The target is a PIN domain-containing protein.

Target sequence: MEDQDIDYFFDTYAVIEIIAGNSAYHNFTSKPPTITIFNLSEIYFIALKKLGEVKANEIYNEYFQCVVEISEEVLKGAMKFKLENNKKRLSYADCIGYIYSIRNKMKFLTGDKEFRGLKNVEFVK

Starting minibinder sequence: QITVWEWKALWAERARKLVLASDGTEKALKKVGKKVFKKFKKEGKKLGITDKQVARYVDMVVELIANQ

In silico complex, binder last:
């Protein structure tokens, strides 16, 4: 199966690095990213800090269209996963994104070492 | 024909190389922005992206890279 046939859920850092032109992500840019409202909140916060409100709002409006709904099953499953891995201090956004990717036959695109080696993970550093 | 998402990523990659090669001064970053805008807008027009939108995108991307 070719990599371009695989859909990716993007962690927050991956989105920020793509906006900032990190070529390590070059092969993951052919489609809109898939994210949740939790990722969007983190993206907006980073954009506020680094760019100010006007530019942060522009990023927000662009990436809001990439937000997918979080089902009850994904939400509950993600929180169980987070609890099972509580010592790793994984973010809510990452746990929800990871479980979303599993339930929707996608890969979770991340540079977080805590996810390296887990199923359905595409690790990029 | 590339997608808007691919187009944004491609030119952000070029902008990143130019920003990182610069001394990072406001003058140098403005020069990088103008260079990227000139190359970026032609392909963007083929995708239905206005010059105004390209200018906003380029300005945002250069600033984001510089603040990392």
């Amino acid at each position: 199966m070719e990599d371009q046939d695989i859909d990716y859920f993007f962690d927050t850092y991956a989105v920020i690095e793509i906006i900032a032109g990190n070529s390590a992500y070059h092969n993951f840019t052919s489609k809109p990213p898939t994210i949740t409202i939790f990722n969007l909140s983190e993206i907006y916060f980073i954009a506020l800090k680094k760019l100010g409100e006007v530019k942060a709002n522009e990023i927000y409006n662009e990436y809001f269209q990439c937000v997918v709904e979080i089902s009850e099953e994904v939400l509950k499953g993600a929180m169980k996963f987070k609890l099972e891995n509580n010592k790793k201090r994984l973010s809510y956004a990452d746990c929800i994104g990871y479980i979303y990717s599993i339930r929707n036959k996608m890969k979770f695109l991340t540079g977080d070492k805590e996810f390296r080696g887990l199923k359905n993970v595409e690790f990029v550093k | 024909q590339i997608t808007v998402w691919e187009w944004k990523a491609l030119w952000a990659e070029r902008a990143r190389k130019l920003v990182l090669a610069s001394d990072g001064t406001e003058k140098a970053l403005k020069k990088v922005g103008k260079k990227v805008f000139k190359k970026f807008k032609k392909e963007g027009k083929k995708l239905g992206i206005t010059d105004k939108q390209v200018a906003r995108y380029v300005d945002m991307v250069v600033e984001l890279i510089a603040n990392q």

Every verdict on binding here, like every structure, comes from a computed prediction rather than a measurement.

Problem. The starting design is the first reference. Its Glu13 lies against target Gly21, Ser23 and His26, and its Arg16 hydrogen-bonds to the target's Ala20 backbone while touching Gly21 and Asn22. Is the E13R, R16L mutant expected to keep, gain or lose binding?

Solution. It is likely to lose a great deal. Arg13 preserves the old contacts, but Leu16 touches only Gly21, and binder Gln68 loses its hydrogen bond to target Glu17. R16L is the likelier cause, since leucine's side chain cannot donate a hydrogen bond.

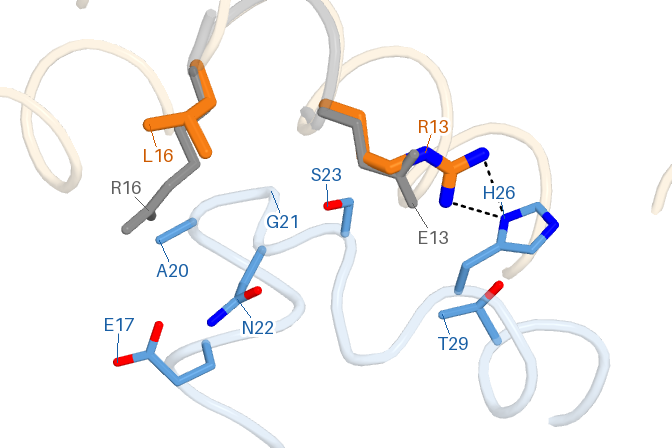
E13R and R16L near target Ala20, Gly21 and His26, with old side chains gray, new ones orange and target residues blue. These views use one predicted model apiece and draw its polar contacts as dashes; only those that persist from model to model count as bonds in the text.

Problem. Binder Glu6 meets target Thr29 and Ser30, Arg16 bonds to Ala20, Asp59 pairs with Lys55, and Gln68 bonds to Glu17. Would E6P, R16E, D59A and Q68D be a step backward?

Solution. Yes, predicted binding worsens sharply. No reliable complex emerges, so contacts cannot apportion blame. Proline lacks a backbone amide hydrogen, and the two new acids may be repelled by target Glu17.

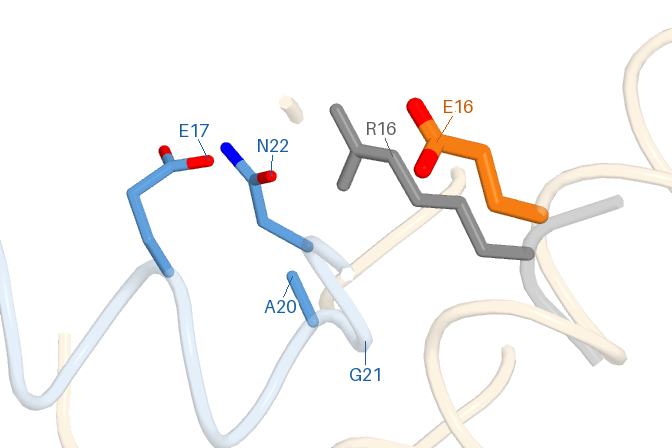
R16E overlaid on the reference pose, beside target Glu17, Ala20, Gly21 and Asn22.

Problem. On the binder's third helix, Tyr57 has no lasting target contact and Met60 rests on target Ile59. Is binding diminished in the Y57R, M60L mutant?

Solution. No, it is predicted to be enhanced, and this mutant becomes the reference. Arg57 forms a salt bridge with target Glu62, while Leu60 nestles against Leu51, Lys55 and Ile59. Both the charge pairing and the broader nonpolar contact plausibly help, though their shares cannot be separated.

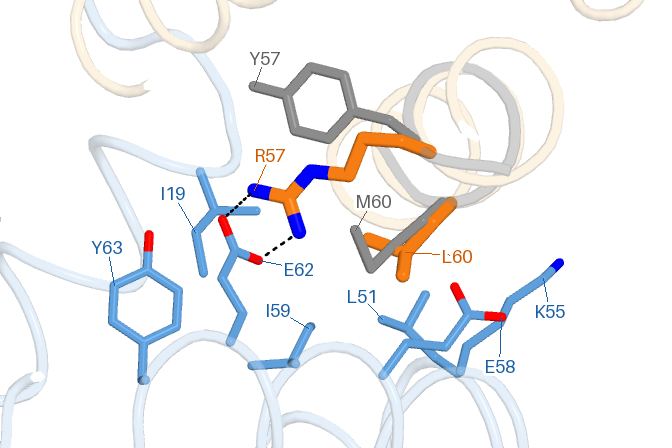
M60L and Y57R with target Leu51, Lys55, Ile59 and Glu62.

Problem. Binder Trp5 covers target Lys31, Pro32, Pro33, Tyr63 and Cys66; Lys8 pairs with Glu62, Glu13 bonds to His26, and Arg56 pairs with Glu58. Should we expect W5V, K8N, E13H and R56P to keep, gain or lose binding?

Solution. Expect a heavy loss. The binder cannot be placed with confidence. Valine is probably too small to replace the tryptophan ring, two salt-bridging side chains are gone, and proline may distort the third helix.

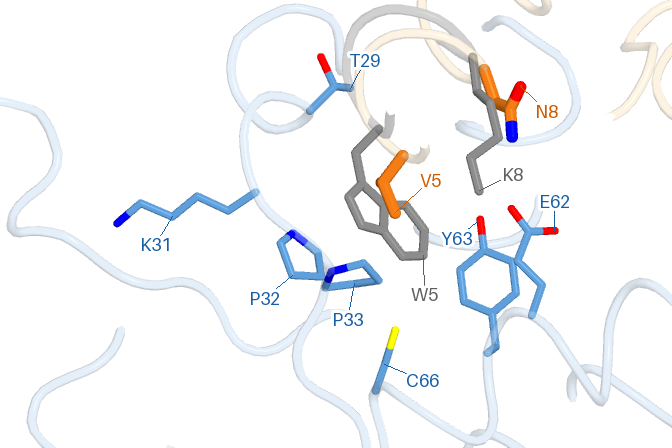
W5V and K8N overlaid on the reference pose, near target Pro32, Pro33, Glu62 and Tyr63.

Problem. Binder Lys8 pairs with target Glu62, Leu10 grazes His26, Ala12 skims Ile18 through Gly21, and Asn67 bonds to the Lys50 backbone. Would K8N, L10S, A12V and N67E set the binder back?

Solution. Yes, modelled binding is far worse, and the binding geometry becomes uncertain. Losing the charge at position 8 or crowding the target with Val12 could contribute, but neither is tested alone.

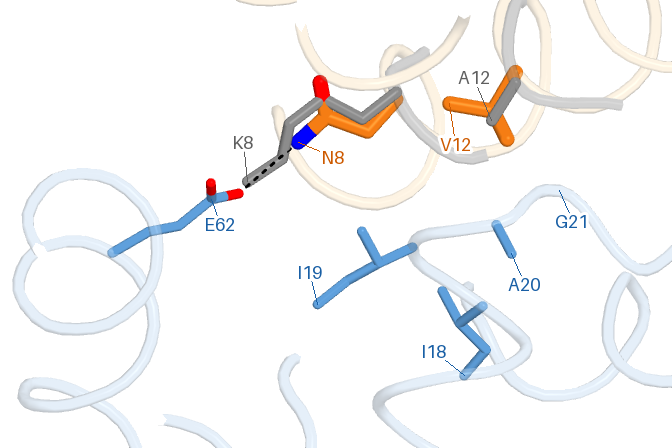
A12V and K8N with target Ile18 through Gly21 and Glu62.

Problem. Binder Lys8 forms a salt bridge with target Glu62, and Leu64 sits among target Ile19, Ala20, Lys50 and Leu51. Do K8H and L64M diminish binding?

Solution. Yes, it is predicted to be greatly diminished. Met64 keeps the same neighbors, whereas His8 only brushes Glu62. Histidine is shorter than lysine and mostly uncharged, so the missing salt bridge is the more apparent explanation.

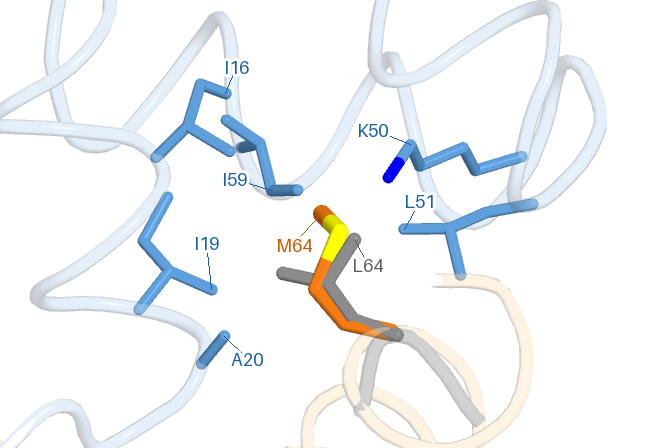
L64M among target Ile19, Ala20, Lys50 and Leu51.

Problem. In the reference, Arg16 pairs with target Glu17 as well as contacting Ala20, Gly21 and Asn22, and Arg56 pairs with target Glu58. Will the R16E, R56K mutant keep, gain or lose binding?

Solution. It is likely to lose substantially. Lys56 maintains its salt bridge, but Glu16 touches only Gly21, and binder Gln68 lets go of Glu17. This points to the charge reversal at position 16, which puts an acid near an acid.

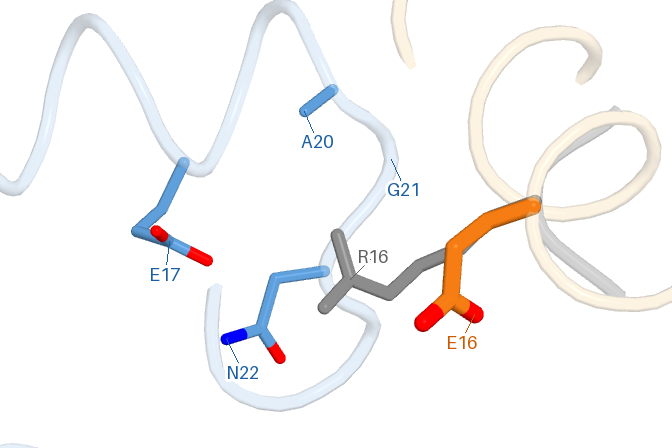
R16E beside target Glu17, Ala20, Gly21 and Asn22.

Problem. Binder Glu13 bonds to target His26 and Arg56 pairs with Glu58, while binder Leu60 and Glu63 both meet target Leu51 and Lys55. Would E13D, R56K, L60K and E63M be a step backward?

Solution. Yes, a long one in the prediction. Asp13 and Lys56 hardly reach the target. Lys60 gains a salt bridge to Glu58, but Met63 cannot form one to Lys55, and binder positions 60 and 64 both lose Leu51. The new charge pair apparently cannot offset these losses.

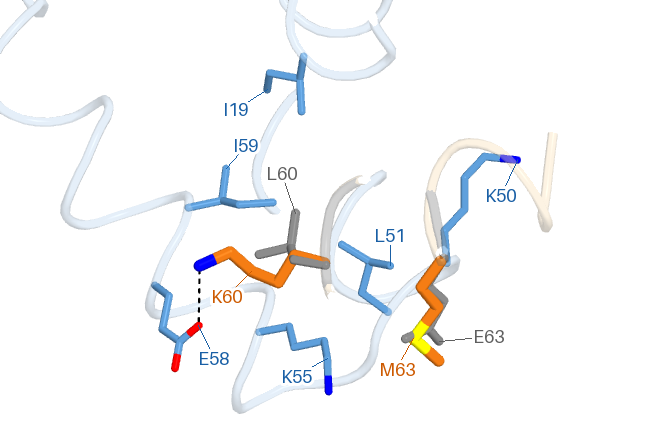
L60K and E63M with target Leu51, Lys55, Glu58 and Ile59.

Problem. Binder Thr3 hydrogen-bonds to the target's Ser30 backbone, and Arg16 engages target Glu17 and Ala20 through Asn22. Is binding diminished by T3L and R16S?

Solution. Yes, computed binding falls steeply. Leu3 makes no stable contact, Ser16 retains only Gly21, and binder Gln68 again loses Glu17. Serine probably lacks the reach and charge of arginine, although T3L may add to the damage.

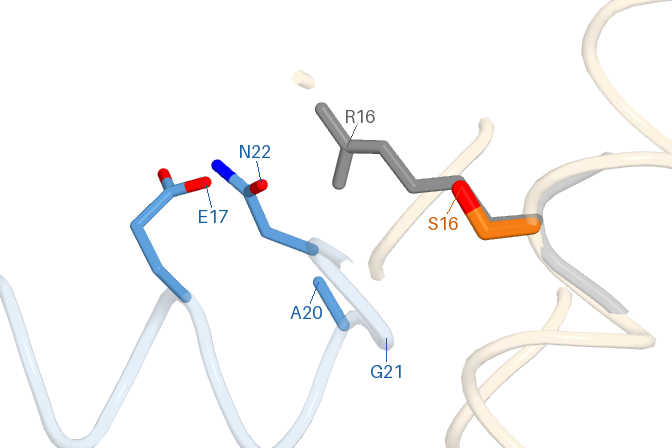
R16S near target Glu17, Ala20, Gly21 and Asn22.

Problem. Binder Glu13 lies along target Gly21 and Ser23 and bonds to His26; binder Glu63 touches Leu51 and pairs with Lys55. Is the E13M, E63D mutant expected to keep, gain or lose binding?

Solution. It is likely to keep about the same binding, and the reference stands. Met13 covers the same patch without a hydrogen bond, and Asp63 keeps both partners, though binder Asn67 loses its bond to target Lys50. Position 13 seems not to require a negative charge.

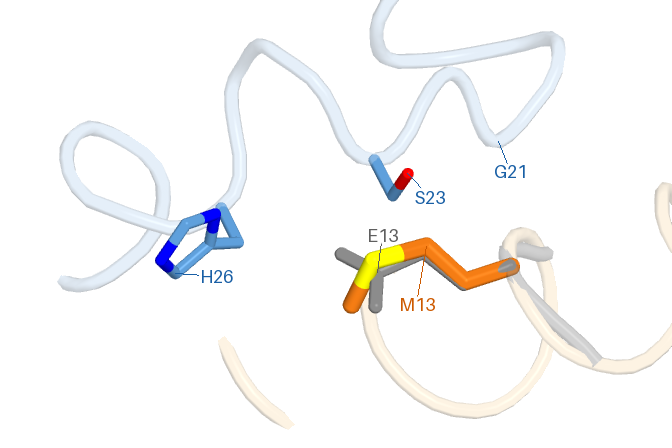
E13M against target Gly21, Ser23 and His26.

Problem. Binder Val4 has no steady partner, Arg56 pairs with target Glu58, and Leu60 and Leu64 share the patch around target Leu51. Would V4I, R56E, L60M and L64F move the binder backward?

Solution. No, the prediction is more like standing still, so the reference is unchanged. Phe64 additionally reaches target Ile16 and Ile59, Met60 keeps its neighbors, and Ile4 stays uninvolved. Glu56, however, sits near the like-charged Glu58, and binder Gln68 loses its hydrogen bond. Extra nonpolar contact may balance these costs.

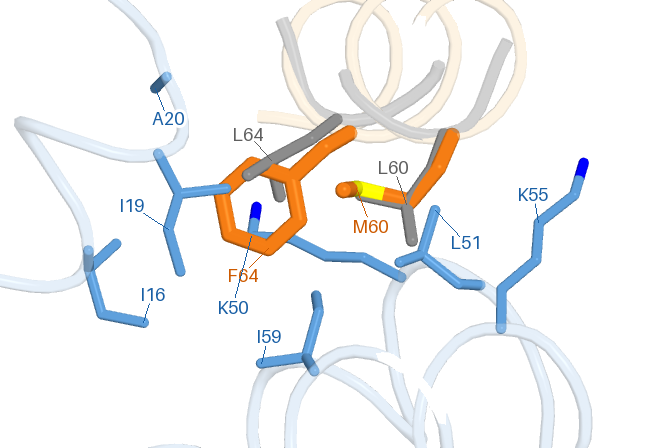
L64F and L60M among target Ile16, Ile19, Leu51 and Ile59.

Problem. Binder Glu6 meets target Thr29 and Ser30, Lys8 and Arg57 both pair with Glu62, and Arg16 pairs with Glu17. Is binding diminished in the E6N, K8I, R16V, R57L mutant?

Solution. Yes, severely, according to the prediction, which finds no convincing arrangement of the two proteins. Stripping away positive side chains that face the target's acids is a plausible cause.

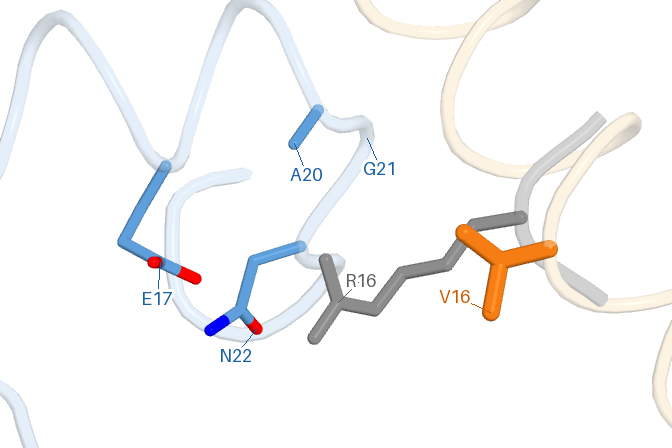
R16V overlaid on the reference pose, near target Glu17, Ala20, Gly21 and Asn22.

Problem. Binder Lys8 and Arg16 pair with target Glu62 and Glu17, respectively, and Leu60 and Leu64 both touch target Leu51. Should K8M, R16L, L60M and L64I keep, gain or lose binding?

Solution. A large loss is likely, with no dependable complex to inspect. Methionine has already been tolerated at position 60, so suspicion falls mainly on the lost charges, though Ile64 may also fit poorly.

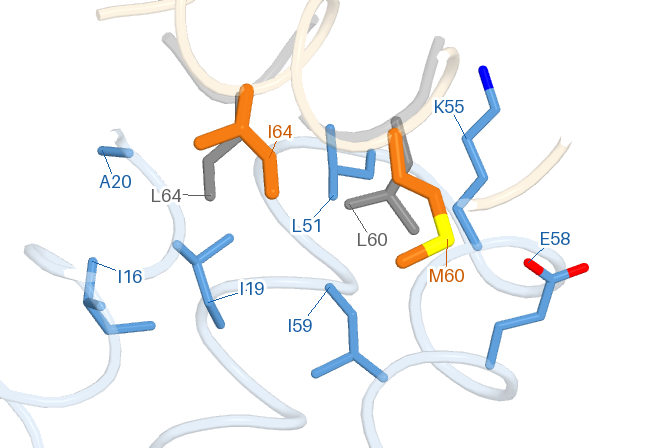
L64I and L60M with target Ile19, Ala20, Leu51 and Ile59.

Problem. Binder Ala12 lightly touches target Ile18 through Gly21, and Glu13 bonds to target His26. Would A12D and E13H be a step backward?

Solution. Yes, predicted binding worsens greatly, and the binder's placement is uncertain. Aspartate may be burying a charge where only a methyl group sat, but His13 could share the blame.

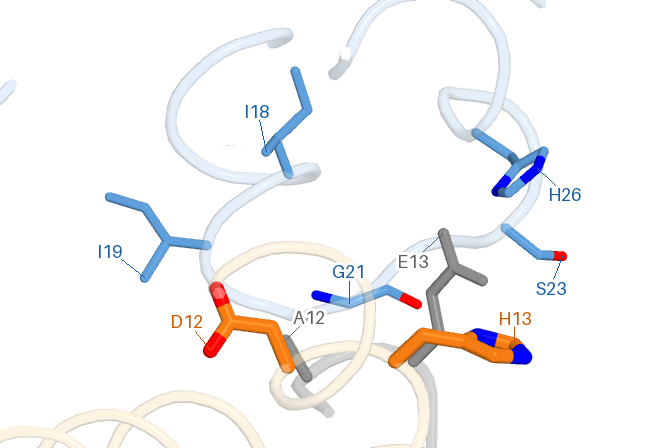
E13H and A12D near target Ile18, Ile19, Gly21 and His26.

Problem. Binder Leu60 contacts target Leu51, Lys55 and Ile59, and Gln68 bonds to target Glu17. Do L60I and Q68V diminish binding?

Solution. Yes, modelled binding is much diminished. Val68 has no lasting contact, and both Ile60 and binder Leu64 lose Leu51. Isoleucine branches closer to the backbone than leucine and may fit this patch less well. The Gln68 bond has been lost before without a net penalty, which hints that packing matters here.

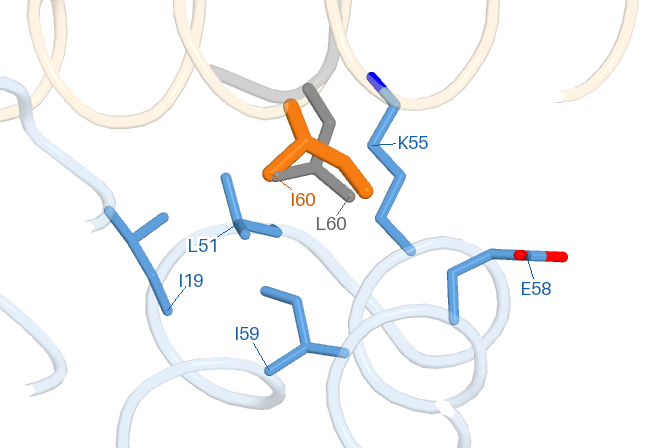
L60I beside target Leu51, Lys55 and Ile59.

Problem. Binder Trp11, Thr25 and Lys41 make no sustained target contact, while Glu13 meets target Gly21, Ser23 and His26. Is the W11L, E13Q, T25S, K41R mutant expected to keep, gain or lose binding?

Solution. It is likely to gain, and it becomes the reference. Gln13 keeps the same contacts, including the His26 hydrogen bond, and the other new residues stay off the interface. The contacts do not explain the gain; a neutral amide may suit this patch, or the other mutations may help the binder's fold.

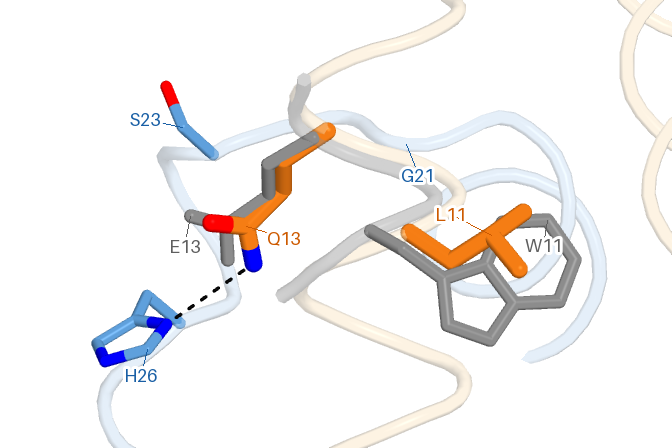
E13Q and W11L with target Gly21, Ser23 and His26.

Problem. Binder Glu6 meets target Thr29 and Ser30, Ala12 skims Ile18 through Gly21, Gln13 bonds to His26, and Arg56 pairs with Glu58. Would E6R, A12R, Q13H and R56L set the binder back?

Solution. Yes, predicted binding is far worse. Arg6 adds contact with His26, and Arg12 reaches target Glu62 and Tyr63. Yet His13 leaves His26 for a bond to the Gly21 backbone, Leu56 forms no salt bridge, and binder Arg16 loses target Glu17 and Asn22. The bulky Arg12 may be making its contacts at Arg16's expense.

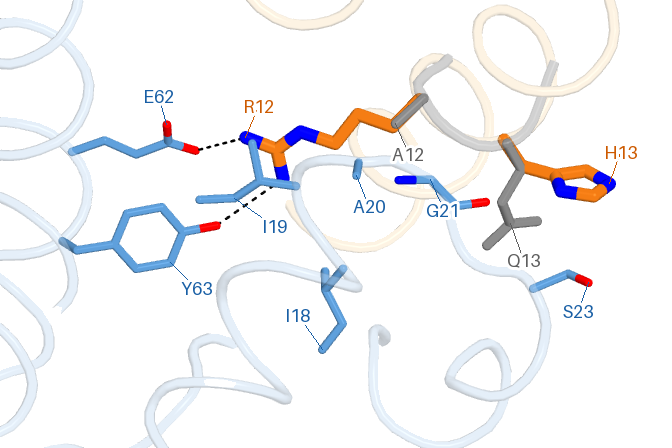
A12R and Q13H near target Ile19, Gly21, Ser23, Glu62 and Tyr63.

The best design carries Y57R and M60L together with W11L, E13Q, T25S and K41R. Its interface is confidently modelled, and it is predicted to bind far better than the starting design.

Final sequence: QITVWEWKALLAQRARKLVLASDGSEKALKKVGKKVFKKFRKEGKKLGITDKQVARRVDLVVELIANQ

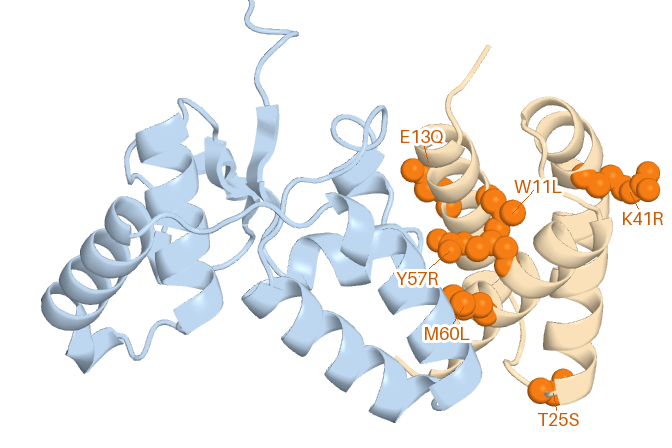
The final complex, with the target pale blue, the binder pale orange and side chains that differ from the start as orange spheres.

The predictions favor a binder whose first and third helices answer the target's acids with positive side chains: Arg16 for Glu17, Lys8 and Arg57 for Glu62, and, less strictly, Arg56 for Glu58. Every mutant replacing Arg16 or Lys8 fares far worse, although each carries other mutations too. Binder acids at positions 59 and 63 complement target Lys55.

For packing, the favored design spreads Trp5 over the target's Pro32, Pro33 and Tyr63, and sets Leu60 and Leu64 against target Leu51. Met60 with Phe64 appears tolerable. Position 13 suits a flexible side chain, such as glutamine, long enough to lie along target Gly21, Ser23 and His26.

The predictions disfavor combinations that enlarge binder Ala12, put histidine or aspartate at position 13, introduce proline into the contacting helices, or loosen the packing on target Leu51.